Target, a NUDIX domain-containing protein from Mycoplasmatota (possibly one domain of it): MRRYNLIMVLDPSEQHILMCHRQSDPYKGKYNLVGGKIDDGEVIINSAYRELFEETGITRDEITLYPYLDFLWHPIKMSMNVFIGRLKHSVTLVEEVHPLTWVSINENFFDSDLYAGEGNIGHMVQIYHEIRGEIFDN

Starting binder, a nanobody (VHH): QVQLQESGGGLVQAGGSLRLSCAASGTTEGIFFMGWYRQAPGKEREFVATIAKSRKPFYADSVKGRFTISRDNAKNTVYLQMNSLKPEDTAVYYCAVWKVLRRMEGYWGQGTQVTVSS

The two are predicted to dock like this:
């Protein structure tokens, strides 16, 4: 089973999440969360910070990442470790491959024409709405 | 493990209504979302509706205003009231539930056929 991370990055207001506009398959033309493959032997949270920096330019000083969900998607034999973090301040993004955009947290993330993950991003965001006061201390 | 028992599918004329039910049993602690996906022949499985344990519903745009999702938390049962059915709604409808305890896990029913004749 291949292992991946995903990162829900919230702006300081917690009203937007950072998404990438996929330029290649899988999910070409759709919006997805930032993330990637976890390298063999890599500590999982370090993998999340590495992928975040590589794809967006966001550094460890600008965000604290917390473990959020472990997700198993058995139909495609994939596992994901989902992290969540809130930016301490506005940042200048540095795009790698995929254009980056801030998307309102109130979007219908179950819309599979626009969003990757076959509704799973919608579930992740709805969990956030249900527990948001329990995630961040400040 | 979670077992899902679906019911309520069938054949109906366009403009008609059906009500789907899905009861969850087994290790049901932590069921957070209950919902429905559908798959028409030759198409990918698509999201229809989901409802959180708070009973807040979410719908695909194609069914909003026509379908109503509800749940009975005491019975671990989710319902999909499907009104104003169209031939395009013809599909196998799959019940799905998501447990959120230490991790998020999805469980799927075997599906129930809904056929809408023109």
């Amino acid at each position: 089973m291949r292992r991946y991370n995903l990162i829900m990055v919230l702006d300081p207001s917690e009203q937007h999440i950072l998404m990438c506009h996929r330029q290649s398959d899988p999910y070409k033309g759709k919006y997805n969360l930032v993330g990637g493959k976890i390298d063999d032997g890599e500590v999982i949270i370090n993998s999340a910070y590495r992928e975040l920096f590589e794809e967006t330019g966001i550094t460890r000083d600008e965000i604290t990442l917390y473990p959020y969900l472990d997700f198993l998607w058995h139909p495609i034999k994939m596992s994901m470790n989902v992290f969540i973090g809130r930016l301490k301040h506005s940042v200048t993004l540095v795009e790698e491959v995929h254009p980056l955009t801030w998307v309102s947290i109130n979007e219908n993330f179950f819309d599979s024409d626009l969003y990757a993950g076959e509704g799973n991003i919608g579930h992740m965001v709805q969990i956030y709405h249900e527990i948001r006061g329990e995630i961040f201390d400040n | 493990q979670v077992q899902l028992q679906e019911s309520g599918g069938g054949l109906v004329q366009a403009g008609g209504s059906l009500r789907l039910s899905c009861a969850a049993s087994g290790t049901t602690e932590g069921i957070f979302f209950m919902g429905w996906y559908r798959q028409a022949p030759g198409k990918e499985r698509e999201f229809v509706a989901t409802i959180a344990k708070s009973r807040k519903p979410f719908y695909a745009d194609s069914v909003k205003g026509r379908f109503t999702i509800s749940r009975d938390n005491a019975k671990n049962t989710v319902y999909l009231q499907m009104n104003s059915l169209k031939p395009e709604d013809t599909a196998v409808y799959y019940c799905a539930v998501w447990k959120v305890l230490r991790r998020m896990e999805g469980y799927w029913g075997q599906g129930t056929q809904v056929t809408v004749s023109s």

The target site comprises a strand (Leu69 to Trp73), a helical face (Asn120, His123, Gln126, Ile127, Glu130) and loop residues including His74, Phe110 and Glu118. The binder's CDR3 lies along the strand, while CDR1 and CDR2 meet the helix. Numbering is sequential along each chain and follows no antibody scheme, and all mutations are in the binder. All structures and binding outcomes here are computed, not measured.

## Variant 1: R103L

Arg103 in CDR3 packs against target Asp70 and Leu72. The predicted outcome of R103L is a large gain in binding, and this variant becomes the parent sequence, on which new mutations are made. Leu103 keeps both contacts, and binder Glu105 gains a hydrogen bond to target His74. A shorter, uncharged side chain may let CDR3 settle against the strand.

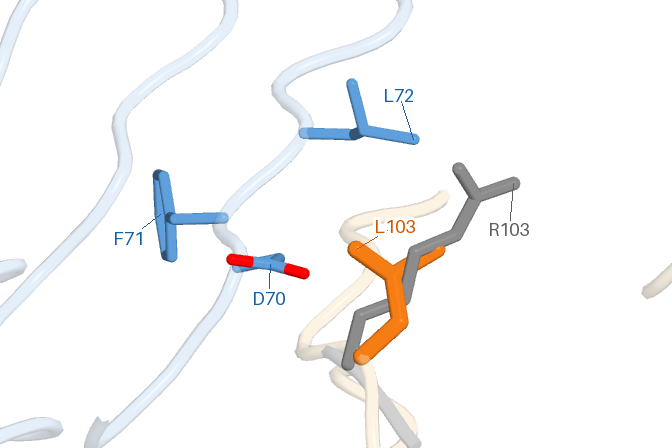
R103L beside target Asp70, Phe71 and Leu72, with the old side chain gray, the new one orange and target residues blue. Throughout, dashed lines are the polar contacts of just the one model drawn; a bond that most other predictions lack is treated as absent in the text.

## Variant 2: L103Y

Leu103 rests on target Asp70 and Leu72. The modelled effect of L103Y is strongly unfavorable for binding, so leucine stays. Tyr103 touches only Asp70, while binder Trp98 loses target Phe71 and Trp73, and binder Met104 loses target Leu69. The bulky ring probably displaces the loop.

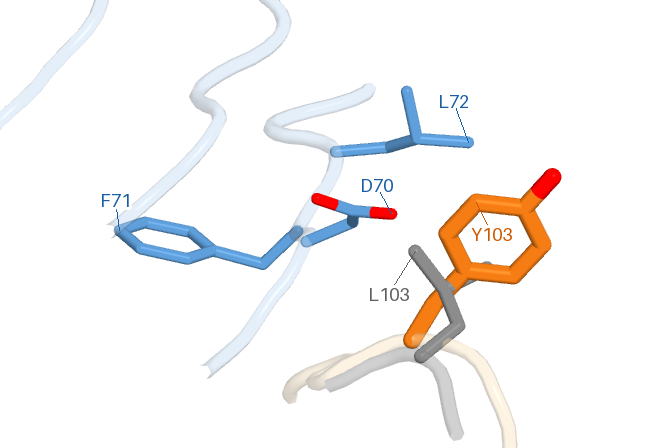
L103Y beside target Asp70, Phe71 and Leu72.

## Variant 3: F32Y

Phe32 in CDR1 lies against target Glu130 and Ile131. With F32Y in place, the binder is predicted to bind better, and the mutation is carried forward. Tyr32 keeps Ile131 and hydrogen-bonds to Glu130, although binder Met104 loses target Ile127. The added hydroxyl likely suits the carboxylate better than a bare ring does.

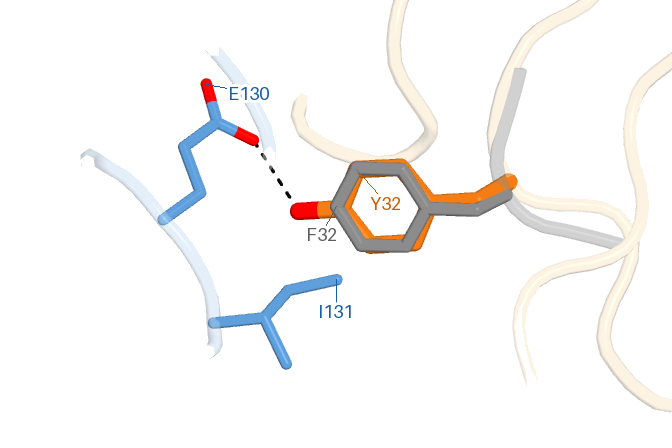
F32Y with target Glu130 and Ile131.

## Variant 4: L103T

In the current parent sequence, Leu103 contacts target Asp70. The L103T variant is computed to engage the target about as strongly as its parent does and is not adopted. Thr103 keeps the same contact, suggesting that a compact side chain here need not be purely hydrophobic.

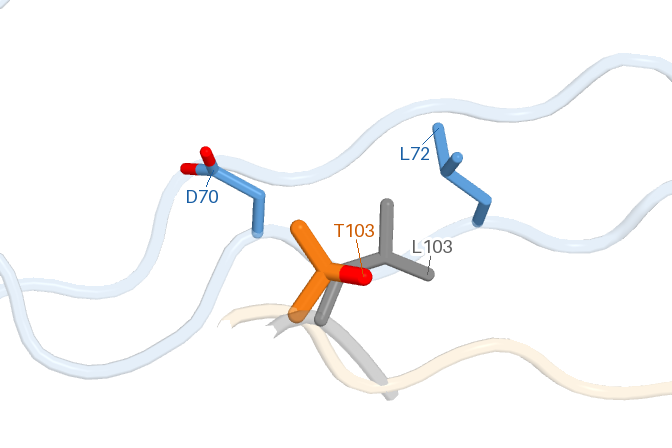
L103T with target Asp70 and Leu72.

## Variant 5: Y32K/T50K/F58R

Tyr32 hydrogen-bonds to target Glu130 and touches Ile131. In CDR2, Thr50 and Phe58 both contact target Phe110; the former also hydrogen-bonds to His123 and the latter touches Gln126. The predicted outcome of Y32K/T50K/F58R is a large loss of binding, and the parent sequence stands. The binder cannot be placed reliably. Long cationic side chains may disrupt packing, but no single mutation can be blamed.

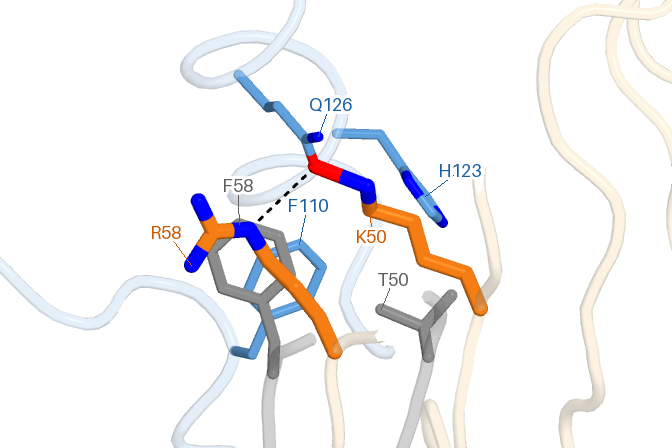
T50K and F58R near target Phe110, His123 and Gln126.

## Variant 6: S54I

Ser54 in CDR2 hydrogen-bonds to target Glu130. The computed effect of S54I on binding is strongly unfavorable, and serine is retained. Ile54 only grazes Glu130, binder Tyr32 loses target Ile131, and binder Leu101 loses a backbone hydrogen bond to target Arg132. Replacing a hydroxyl with hydrocarbon beside a carboxylate is the likely cost.

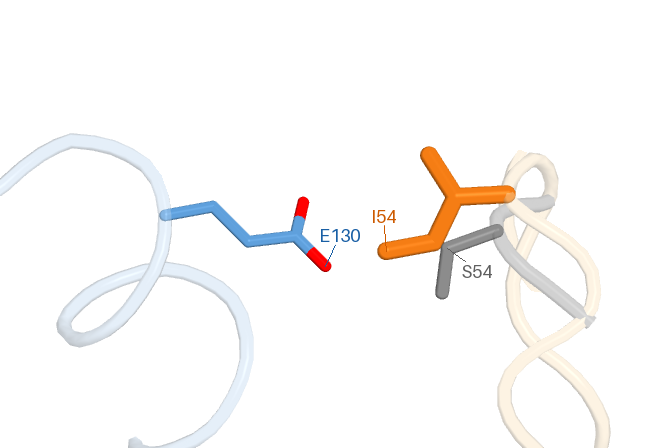
S54I beside target Glu130.

## Variant 7: F33L

Phe33 in CDR1 sits on target His123, Gln126 and Ile127. With F33L in place, the binder is expected to bind far worse, so the mutation is dropped. Leu33 touches the same residues, but other contacts rearrange: binder Tyr32 loses its hydrogen bond to target Glu130, and framework Tyr37 switches from target Glu118 to His123. The flat ring may set the binder's position on the helix.

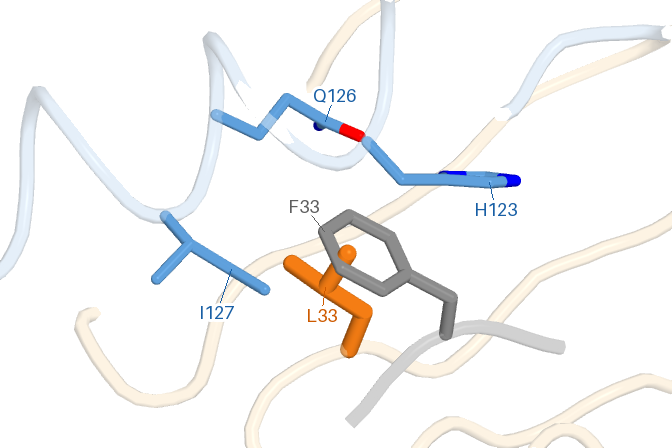
F33L with target His123, Gln126 and Ile127.

## Variant 8: S54R/F58V

Ser54 hydrogen-bonds to target Glu130, and binder Phe58 packs against target Phe110 and Gln126. The S54R/F58V variant is predicted to engage the target much less strongly than the parent sequence, which is kept. Arg54 forms a salt bridge with Glu130, but Val58 reaches only Phe110, and binder Tyr32 loses target Ile131. Lost packing may outweigh the charge pairing, though the mutations' effects cannot be separated.

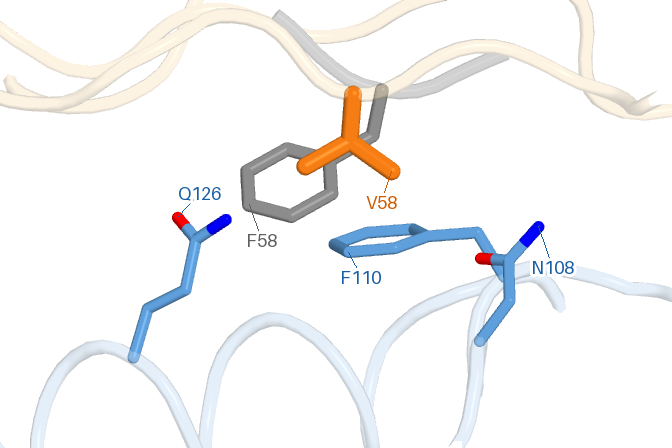
F58V near target Asn108, Phe110 and Gln126.

## Variant 9: F33Y

Phe33 contacts His123, Gln126 and Ile127 on the target helix. The modelled outcome of F33Y is a large loss of binding, and phenylalanine stays. No dependable pose emerges to explain this. Since leucine also fares poorly, the site may fit a phenyl ring closely, leaving no room for a hydroxyl.

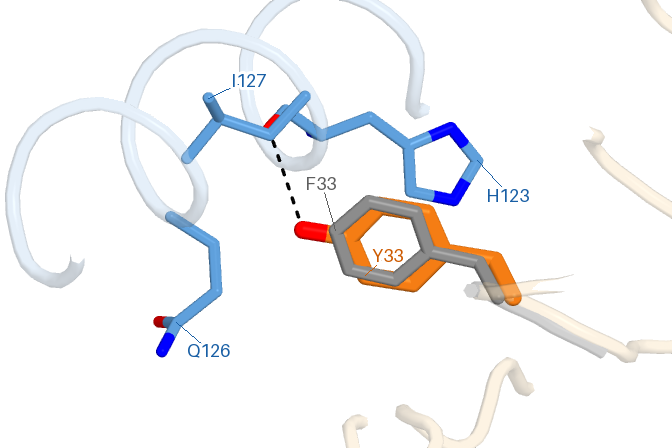
F33Y with target His123, Gln126 and Ile127.

## Variant 10: F58H/V100L/G106Q

Phe58 touches target Phe110 and Gln126. In CDR3, Val100 touches target Ile127, and Gly106 makes backbone hydrogen bonds with target Leu72 and His74. The predicted effect of F58H/V100L/G106Q is favorable for binding, and all three enter the parent sequence. His58 keeps Phe110 and hydrogen-bonds to Gln126, Leu100 contacts target Leu69, and Gln106 hydrogen-bonds to target Trp73. Elsewhere, binder Trp98 gains a hydrogen bond to target Asn120, while binder Met104 loses target His123. The new polar contacts may help, but credit belongs to the set.

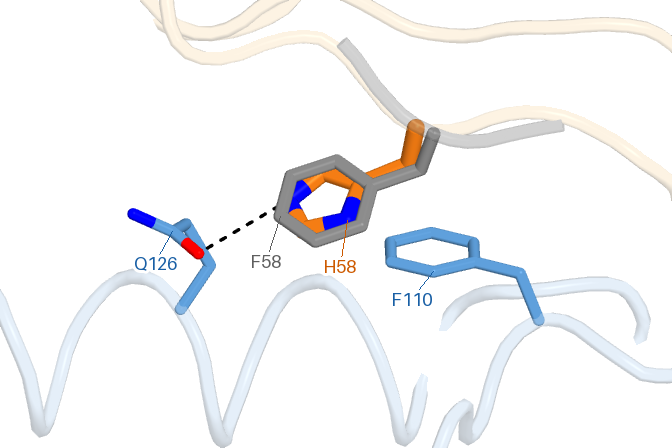
F58H with target Phe110 and Gln126.

## Variant 11: A52V

Ala52 in CDR2 lightly brushes target Gln126 and Glu130. With A52V in place, the binder is computed to bind far worse, so alanine remains. Val52 packs against Gln126, which does not explain the loss. A larger side chain may crowd the helix.

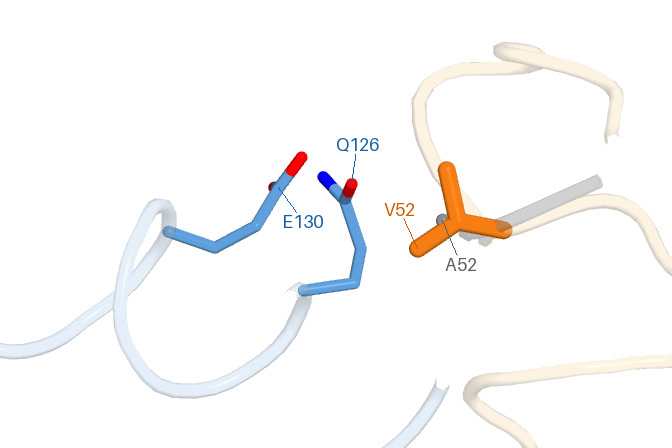
A52V beside target Gln126 and Glu130.

## Variant 12: T50V/Q106F

Thr50 contacts target Phe110 and hydrogen-bonds to His123, while binder Gln106 hydrogen-bonds to target Trp73. The T50V/Q106F variant is modelled as engaging the target much less strongly than the parent sequence and is discarded. Its placement on the target is uncertain. Both mutations remove hydrogen-bonding groups, and either could be responsible.

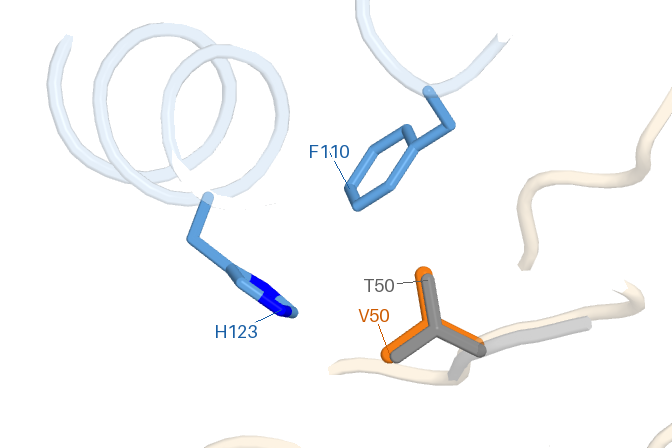
T50V near target Phe110 and His123.

## Variant 13: A52H/K56T

Ala52 lies just within reach of target Gln126 and Glu130, and Lys56 in CDR2 leans on Gln126. The predicted outcome of A52H/K56T is a large loss of binding, and neither mutation is kept. His52 hydrogen-bonds to Glu130, but binder Ser54 loses its own bond there, and Thr56 makes no lasting contact. Crowding at position 52 is again plausible, though K56T may contribute.

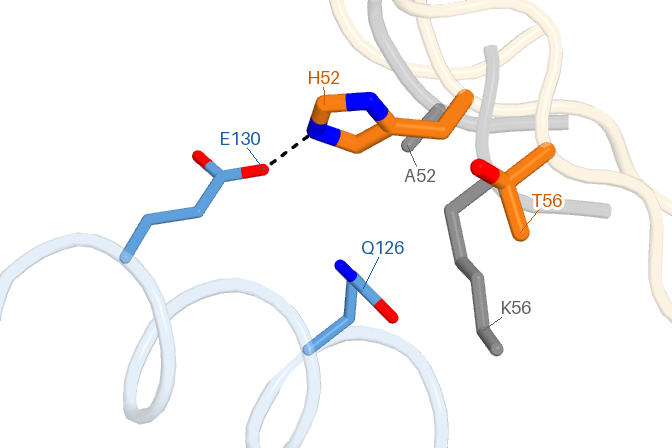
A52H/K56T with target Gln126 and Glu130.

## Variant 14: K56V/L103T

Binder Lys56 and Leu103 touch target Gln126 and Asp70, respectively. The computed effect of K56V/L103T is favorable for binding, and both are carried forward. Val56 and Thr103 keep those partners, and binder Tyr37 loses its packing against target Glu118, so the contacts do not explain the gain. L103T alone is neutral in an earlier parent sequence, which points tentatively to K56V.

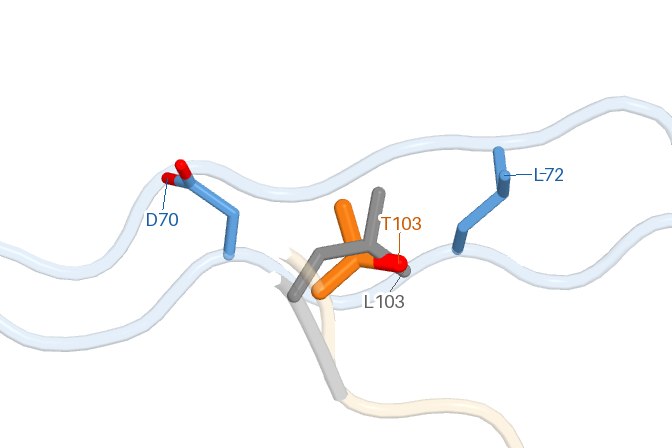
L103T beside target Asp70 and Leu72.

## Variant 15: M104I

Met104 in CDR3 packs against target Phe71 and pairs its backbone with those of Asp70 and Leu72. With M104I in place, the binder is predicted to bind worse, and methionine stays. Ile104 preserves these contacts and adds target Leu69, but binder Leu100 loses Leu69 and binder Tyr32 loses target Ile127. The branched side chain may displace its neighbors.

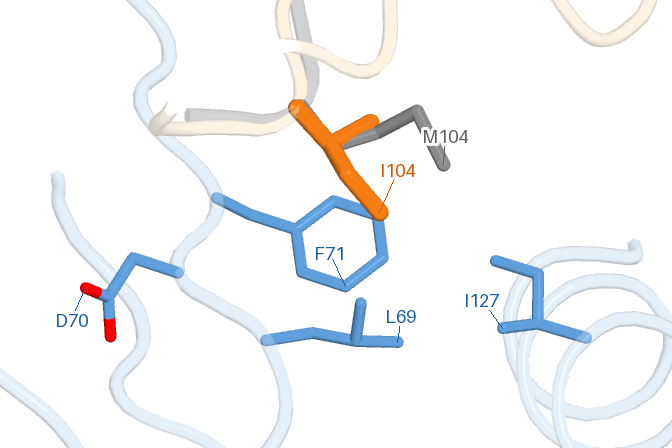
M104I with target Leu69, Asp70, Phe71 and Ile127.

## Variant 16: Y32I

Tyr32 lies against target Ile127 and Glu130 and hydrogen-bonds to the latter. The Y32I variant is expected to engage the target far less strongly than the parent sequence, which is unchanged. Ile32 retains only Ile127. Together with F32Y, this suggests that reaching Glu130 with a hydroxyl matters.

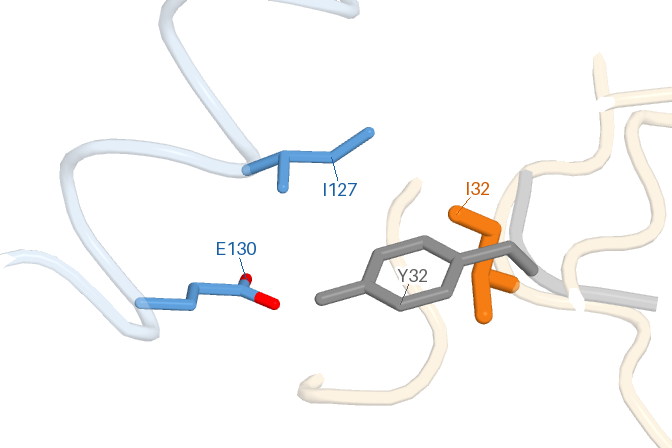
Y32I with target Ile127 and Glu130.

## Resulting design

The best design carries F32Y/K56V/F58H/V100L/R103T/G106Q. It is predicted to bind far better than the starting nanobody, and its interface is modelled with confidence.

Final sequence: QVQLQESGGGLVQAGGSLRLSCAASGTTEGIYFMGWYRQAPGKEREFVATIAKSRVPHYADSVKGRFTISRDNAKNTVYLQMNSLKPEDTAVYYCAVWKLLRTMEQYWGQGTQVTVSS

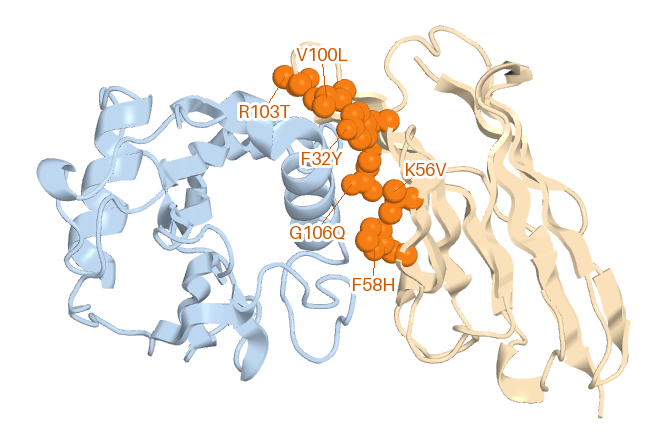
The final complex, with the target pale blue, the binder pale orange and side chains that differ from the start as orange spheres.

## What the target favors

On the helical face, the predictions favor binder Phe33 against target His123, Gln126 and Ile127, with the hydroxyls of binder Tyr32 and Ser54 bonding to target Glu130. Around target Phe110, they favor side chains that both pack and hydrogen-bond, such as binder Thr50 and His58, although evidence for these comes only from combined mutations. The same caveat applies to binder Val56, Leu100 and Gln106. Along the target strand, they favor CDR3 backbone pairing, with binder Met104 on target Phe71 and a compact, uncharged leucine or threonine at binder position 103.

In the binder, the predictions argue against arginine or tyrosine at 103, leucine or tyrosine at 33, isoleucine at 32, 54 or 104, enlarging Ala52, and placing positive charges at 32, 50 and 58 together. Overall, they favor close-fitting, mostly uncharged side chains that preserve the hydrogen bonds to target Glu130.